# An Oily Patch beside a Basic Loop: A Minibinder for Glutathione Peroxidase

Some protein surfaces ask a binder to solve two chemical problems at once. This site on glutathione peroxidase from *Salinibacterium hongtaonis*, a member of a family of peroxide-reducing enzymes, sets exposed hydrophobic and aromatic side chains beside a loop rich in polar and basic groups. The structures and binding effects described here are computed inferences, not laboratory observations.

Target sequence: MTEPTTAADLADIPLTRIDGTSAKFGDYADGPVLVVNVASRCGLAPQYEQLEELQQKYGERGFTVLGFPSNQFAQELKTSEDISEYCSTTWGVTFPMFEKTKVNGRHKHPLYAELHRAKDPSGLAGPVVWNFEKFLVLPSGEVRRFRPTTKPDDPAIVDLIEANLPPAQNASDEGAN

Starting binder, a 70-residue minibinder: QNEEILEEAEEILEEIEDAFDEFEEKIEELLEEGEEFDEEFEELMEEEWAIFIEKYMSLYMRFMRLMEKQ

On the target, L124, P127, V129, W130 and F73 form the hydrophobic part of the site. N104, G105, R106 and H107 form the polar loop, and N71, Q72 and A74 lie near F73 in sequence. The binder offers two helices. In the starting model, helix 1 runs from L6, A9 and E10 on the target's L124, through L13, I16 and E17 on P127, to F20, E24, E25 and E28 around the polar loop. Helix 2 places W49 and I53 near F73 and A74, Y56, M57 and Y60 near W130, and F63 and M67 on L124.

## N2R at the start of helix 1

The first substitution replaced a neutral asparagine with a longer, positively charged arginine. N2 made no steady contact with the target. The candidate was predicted to bind about as well as the starting design, which was kept. R2 found no steady partner either, so the added charge probably had nothing nearby to act on.

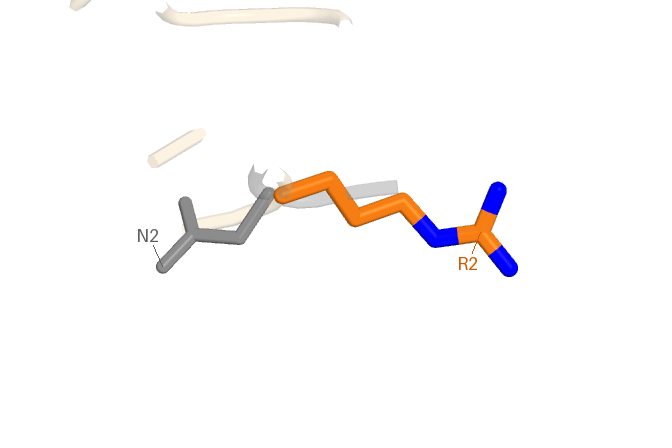
N2R, with the old side chain in gray and the new one in orange; no target residue (these would be blue) is close enough to be drawn. Dashes in these pictures mark polar contacts in a single prediction; the description keeps to bonds found in a majority of the models.

## F20Y beside the polar loop

F20 of the binder sat against the target's Q72, F73 and N104, where the oily patch meets the polar loop. Tyrosine keeps the aromatic ring and adds a hydroxyl. The modelled interaction got weaker, and phenylalanine stayed. Y20 gained a hydrogen bond to N104 and touched G105, but lost Q72 and F73; the binder's E25 also lost its salt bridge with R106. The likely cost was hydrophobic contact with F73, which one new polar bond did not repay.

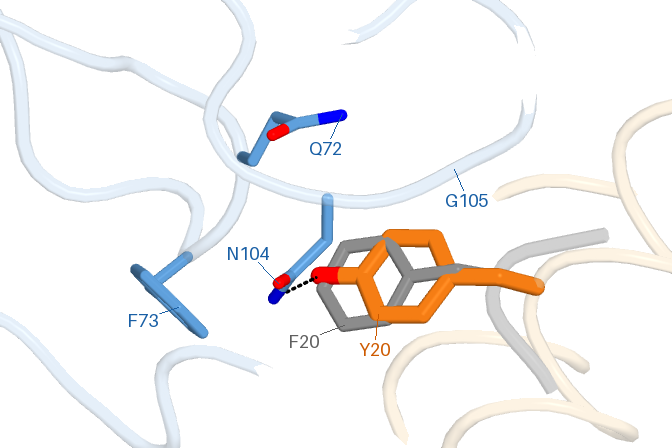
F20Y near target residues Q72, F73, N104 and G105.

## E17S and Y60L, one on each helix

This candidate carried two substitutions. On helix 1, E17 rested against the target's P127, a nonpolar neighbour for a charged residue. On helix 2, Y60 covered V129 and W130. Serine is small and neutral; leucine is purely aliphatic. Together they gave a predicted gain, and both entered the working design. S17 still touched P127, and L60 still covered V129 and W130. Elsewhere, E24 gained a hydrogen bond to the backbone of H107, while W49 lost Q72 and I53 lost F73. Removing a charge and a hydroxyl from nonpolar surroundings may have helped, but the two effects cannot be separated.

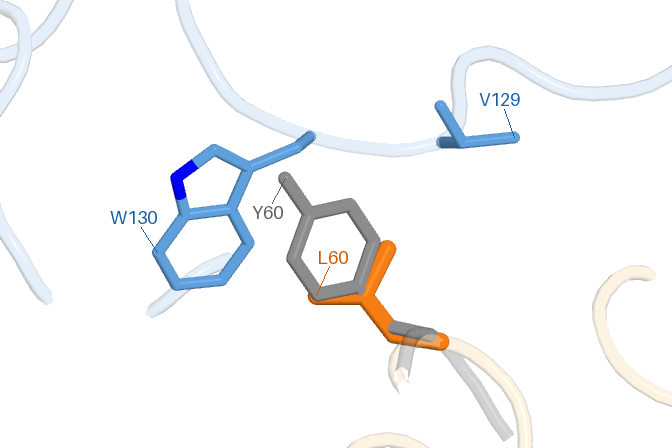
Y60L near target residues V129 and W130.

## I16Y in the middle of helix 1

I16 packed against the target's P127. Tyrosine is larger, aromatic and partly polar. The candidate was expected to be a far weaker binder, so isoleucine was retained. Y16 left P127 for F73. I53 gained contact with F73, but Y56 lost its own there, A9 came away from L124, and E24 lost its hydrogen bond to the backbone of H107. The larger side chain probably disturbed its neighbours, since the losses spread well beyond position 16.

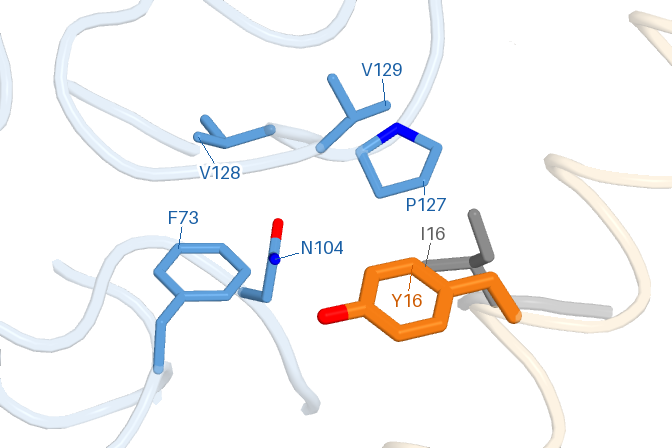
I16Y near target residues F73, N104, P127, V128 and V129.

## Y56K at the centre of helix 2

Y56 packed on the target's F73 and W130, and its side chain hydrogen-bonded to the backbone of V129. Lysine swaps the aromatic ring for a flexible, positively charged chain. A predicted loss followed, and the working design did not change. K56 made no steady target contact. Some neighbours compensated: I16 reached V129, M64 reached W130, and W49 hydrogen-bonded to the backbone of Q72. Others slipped, with A9 leaving L124, W49 leaving A74 and L60 leaving V129. The charged chain was probably a poor replacement for an aromatic ring beside F73 and W130.

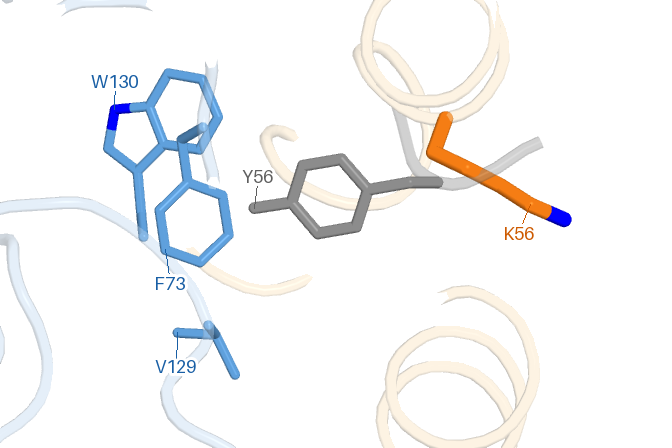
Y56K near target residues F73, V129 and W130.

## D21A and E24Q, facing the basic loop

Two acidic residues changed together. D21 touched the target's R106 and hydrogen-bonded to its backbone. E24 formed a salt bridge with K102, packed on G105, and hydrogen-bonded to the backbone of R106 and H107. Alanine removes the polar group at 21; glutamine keeps the size at 24 but not the charge. The predicted loss was large, and both acids stayed. A21 had no steady contact, whereas Q24 still packed on G105 and hydrogen-bonded to the backbone of N104 and R106. Losing two negative charges near K102 and R106 is a reasonable explanation, though the pair does not show which mattered more.

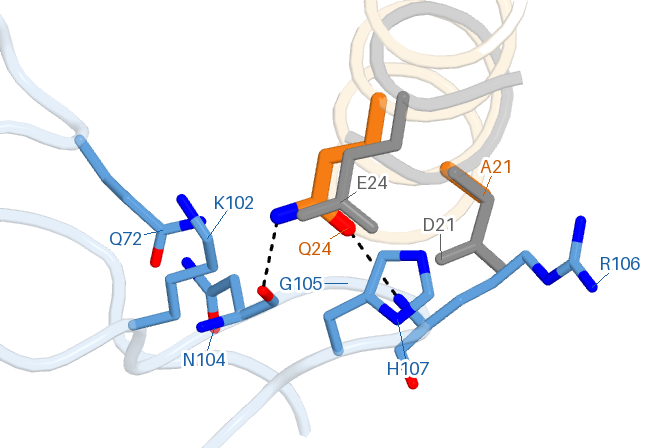
D21A and E24Q near target residues Q72, K102, N104, G105, R106 and H107.

## E25A, an acid next to R106

E25 of the binder formed a salt bridge with the target's R106. Alanine deletes the charge and most of the side chain. Predicted binding was essentially unchanged, and the glutamate was kept. A25 had only a marginal contact with R106. The salt bridge probably contributed little overall, perhaps because pairing the charges also costs them water.

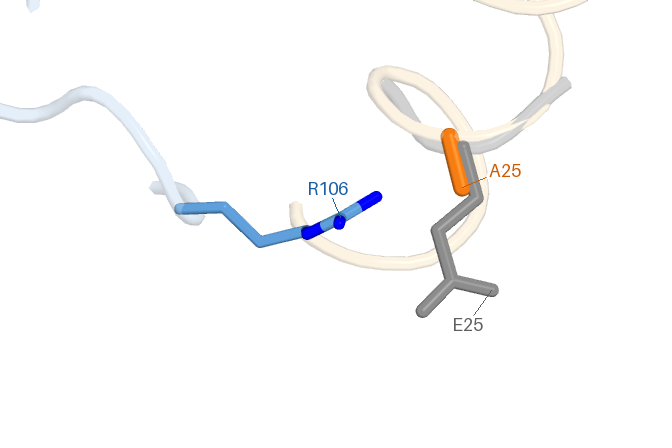
E25A near target residue R106.

## E10Y and D21Q, two points along helix 1

E10 lay against the target's L124, while D21 touched R106 and hydrogen-bonded to its backbone. The substitutions put an aromatic ring near the leucine and a neutral amide near the arginine. This candidate was expected to be a weaker binder, and neither change was adopted. Y10 and Q21 each kept only a slight contact with their old partners. E24 gained contact with R106, but S17 lost P127. The weakened contacts may account for the result, which cannot be assigned to either substitution alone.

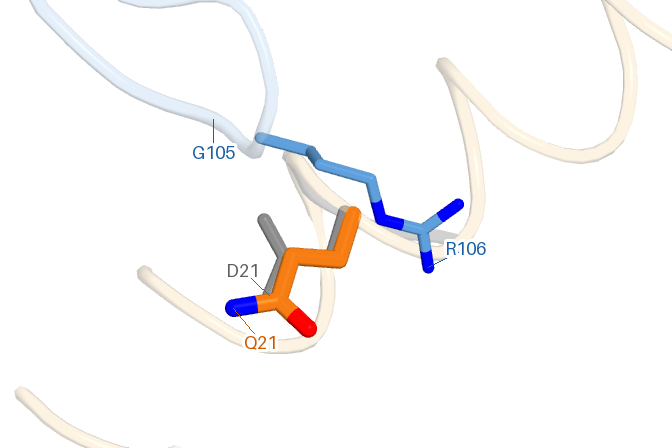
D21Q near target residues G105 and R106.

## E24D, a shorter acid

E24 formed a salt bridge with the target's K102, packed on G105, and hydrogen-bonded to the backbone of R106 and H107. Aspartate keeps the negative charge on a shorter side chain. The modelled interaction got stronger, and D24 joined the working design. It kept the hydrogen bond to the backbone of R106 and packed on R106 and H107, but gave up the salt bridge, the bond to H107 and the contact with G105. The shorter acid may simply suit the loop better; the contacts alone do not explain the gain.

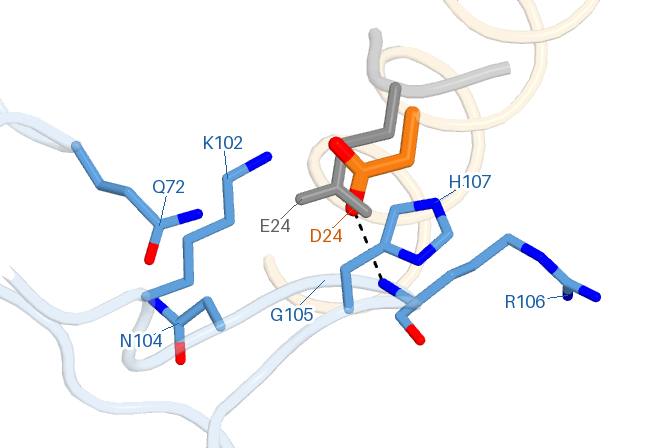
E24D near target residues Q72, K102, N104, G105, R106 and H107.

## W49H at the polar edge of helix 2

In the working design, W49 touched only A74 of the target. Histidine is smaller, still aromatic, and more polar. The result was a predicted gain, and H49 was carried forward. It packed on N71, Q72 and A74 and hydrogen-bonded to the backbone of Q72. I53 regained F73 and A74, while E28 lost its packing on H107. A compact, polar ring probably suits these mixed surroundings better than a large, mostly hydrophobic one.

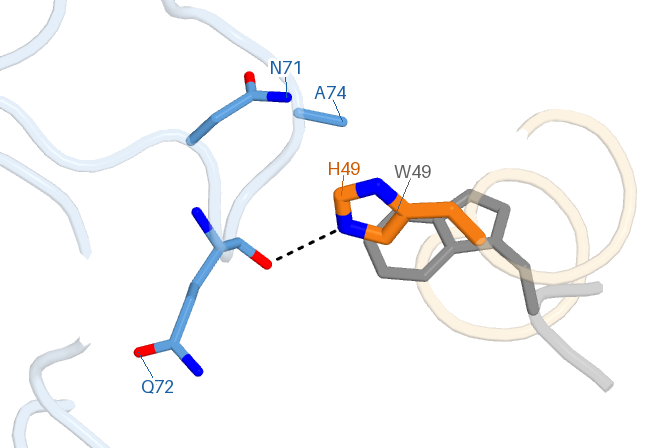
W49H near target residues N71, Q72 and A74.

## E25R, a reversed charge

E25 packed on the target's R106 and formed a salt bridge with it. Arginine reverses the charge and so places like beside like. No clear change in predicted binding resulted, and E25 remained. R25 still packed on R106 despite the unfavourable charge pairing. As with alanine here, the modelled interface seems largely indifferent to the charge at this position.

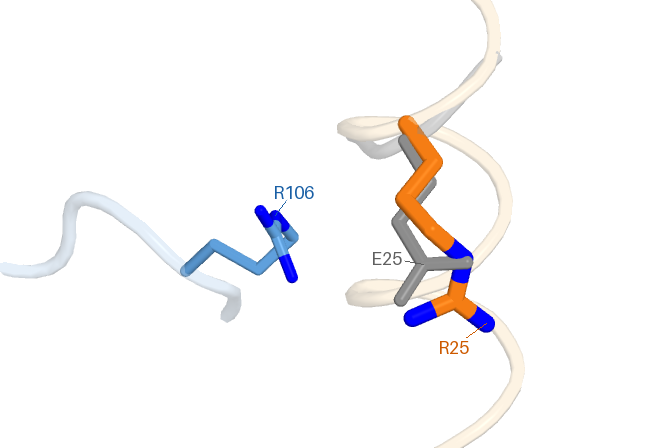
E25R near target residue R106.

## L13Y on the hydrophobic patch

L13 packed on the target's L124 and P127. Tyrosine offers more surface and a hydroxyl. The candidate came out as a weaker predicted binder, and leucine stayed. Yet Y13 touched L124, A125, G126, P127 and V129, and hydrogen-bonded to R147. These contacts do not explain the loss; a strained fit for the bulkier side chain is possible but not shown.

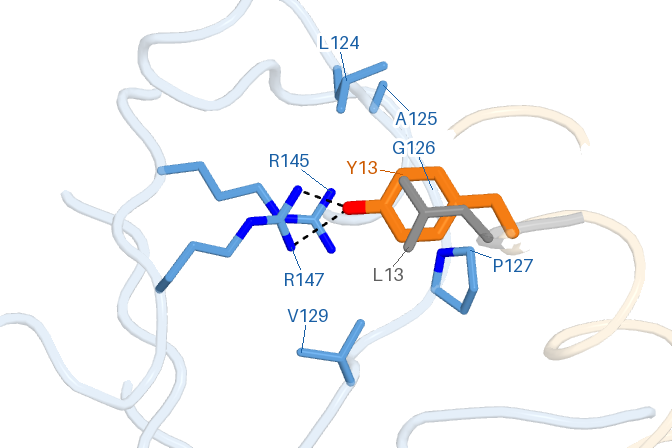
L13Y near target residues L124, A125, G126, P127, V129, R145 and R147.

## E28D at the far side of the loop

E28 formed a salt bridge with the target's R106 and a hydrogen bond to H107. Aspartate keeps the charge but reaches less far. Predicted binding held level, so the working design stood. D28 lost the salt bridge, kept the bond to H107 and packed against that residue. The retained contact with H107 may have offset the lost one.

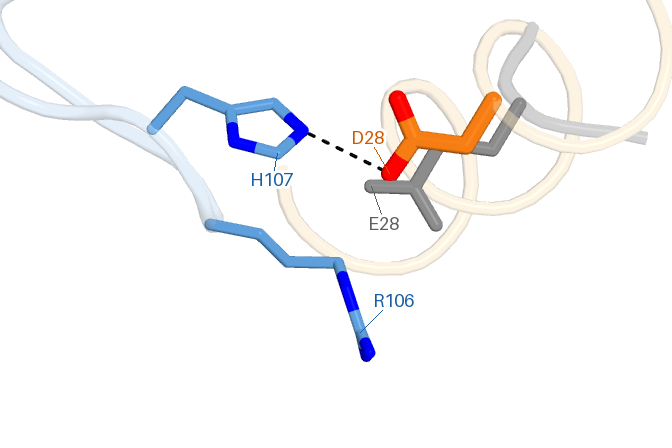
E28D near target residues R106 and H107.

## L6K and D24H, at separate ends of the site

L6 packed on the target's L124. D24 hydrogen-bonded to the backbone of R106 and packed on R106 and H107. Lysine brings a positive charge to the oily patch; histidine removes aspartate's negative charge at the basic loop. The pair gave a predicted loss, and both original residues were kept. K6 still touched L124, and G123 as well. H24 moved to a hydrogen bond with Q72 and contact with G105, while D21 lost R106. Weaker engagement of the basic loop is a plausible cause, but the share due to L6K is unknown.

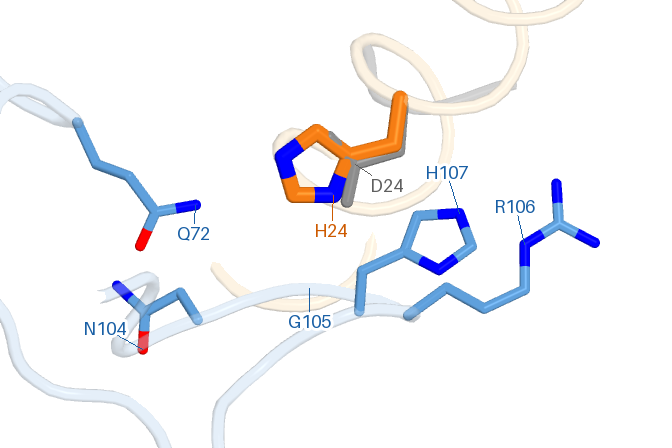
D24H near target residues Q72, N104, G105, R106 and H107.

## Y56H, a smaller ring in helix 2

Y56 packed on the target's F73 and W130 and hydrogen-bonded to the backbone of V129. Histidine is a smaller aromatic that can also hydrogen-bond. The model saw little difference in binding, and tyrosine was retained. H56 reproduced all three interactions, though A9 lost L124 and H49 lost N71. Where lysine had failed to make contact, another polar aromatic ring could apparently stand in.

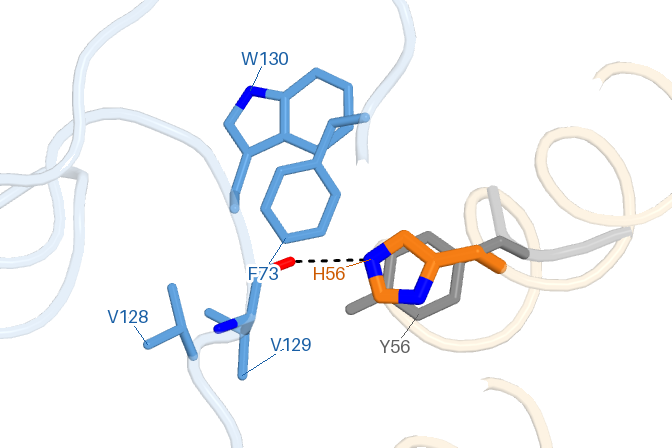
Y56H near target residues F73, V128, V129 and W130.

## D21N and E25R, around R106

D21 packed on the target's R106, and E25 both packed on it and formed a salt bridge. Asparagine keeps the size of aspartate without its charge; arginine reverses the charge at 25. Together they left predicted binding about where it was, and neither was adopted. N21 and R25 both still packed on R106, and E28 gained contact with it. With D24 and E28 still acidic, the loop probably retained enough negative charge nearby.

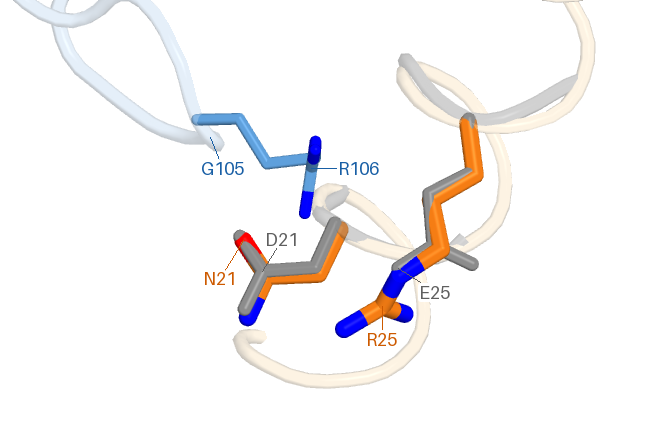
D21N and E25R near target residues G105 and R106.

## The final design

The best design carries E17S, E24D, W49H and Y60L, and is predicted to be a far stronger binder than the starting one.

Final binder sequence: QNEEILEEAEEILEEISDAFDEFDEKIEELLEEGEEFDEEFEELMEEEHAIFIEKYMSLLMRFMRLMEKQ

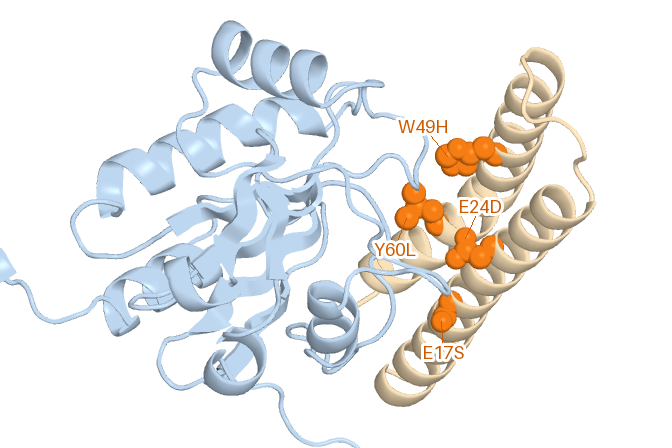
The whole final complex, with the target in pale blue, the binder in pale orange, and the side chains that differ from the start as orange spheres.

## What this target wants from a binder

The predictions favor a hydrophobic core with carefully placed polar groups at its edge. Along L124 and P127 of the target, they favor leucine at binder position 13 and isoleucine at 16; tyrosine was unfavourable at both, even where it added contacts. L6 also belongs to this surface, but its replacement was tested only alongside another change. Serine at 17 and leucine at 60 are favored as a pair.

Near F73, phenylalanine at 20 is preferred to tyrosine. Position 56 appears to want an aromatic side chain that can hydrogen-bond to the backbone of V129: tyrosine and histidine both serve in the models, whereas lysine does not. At 49, beside N71, Q72 and A74, compact, polar histidine is preferred to tryptophan.

Facing R106 and H107, the clearest preference is for aspartate at 24 over glutamate. Neutral replacements at 21 or 24 accompanied predicted losses in some combinations, yet asparagine at 21 was tolerated with arginine at 25, so acidity at 21 is not a firm requirement. Position 25 is permissive, and either acid works at 28 in the models. The predictions advise against tyrosine at 13 and 16 and a charged chain at 56. They also caution against assuming that every added contact or salt bridge brings a predicted gain.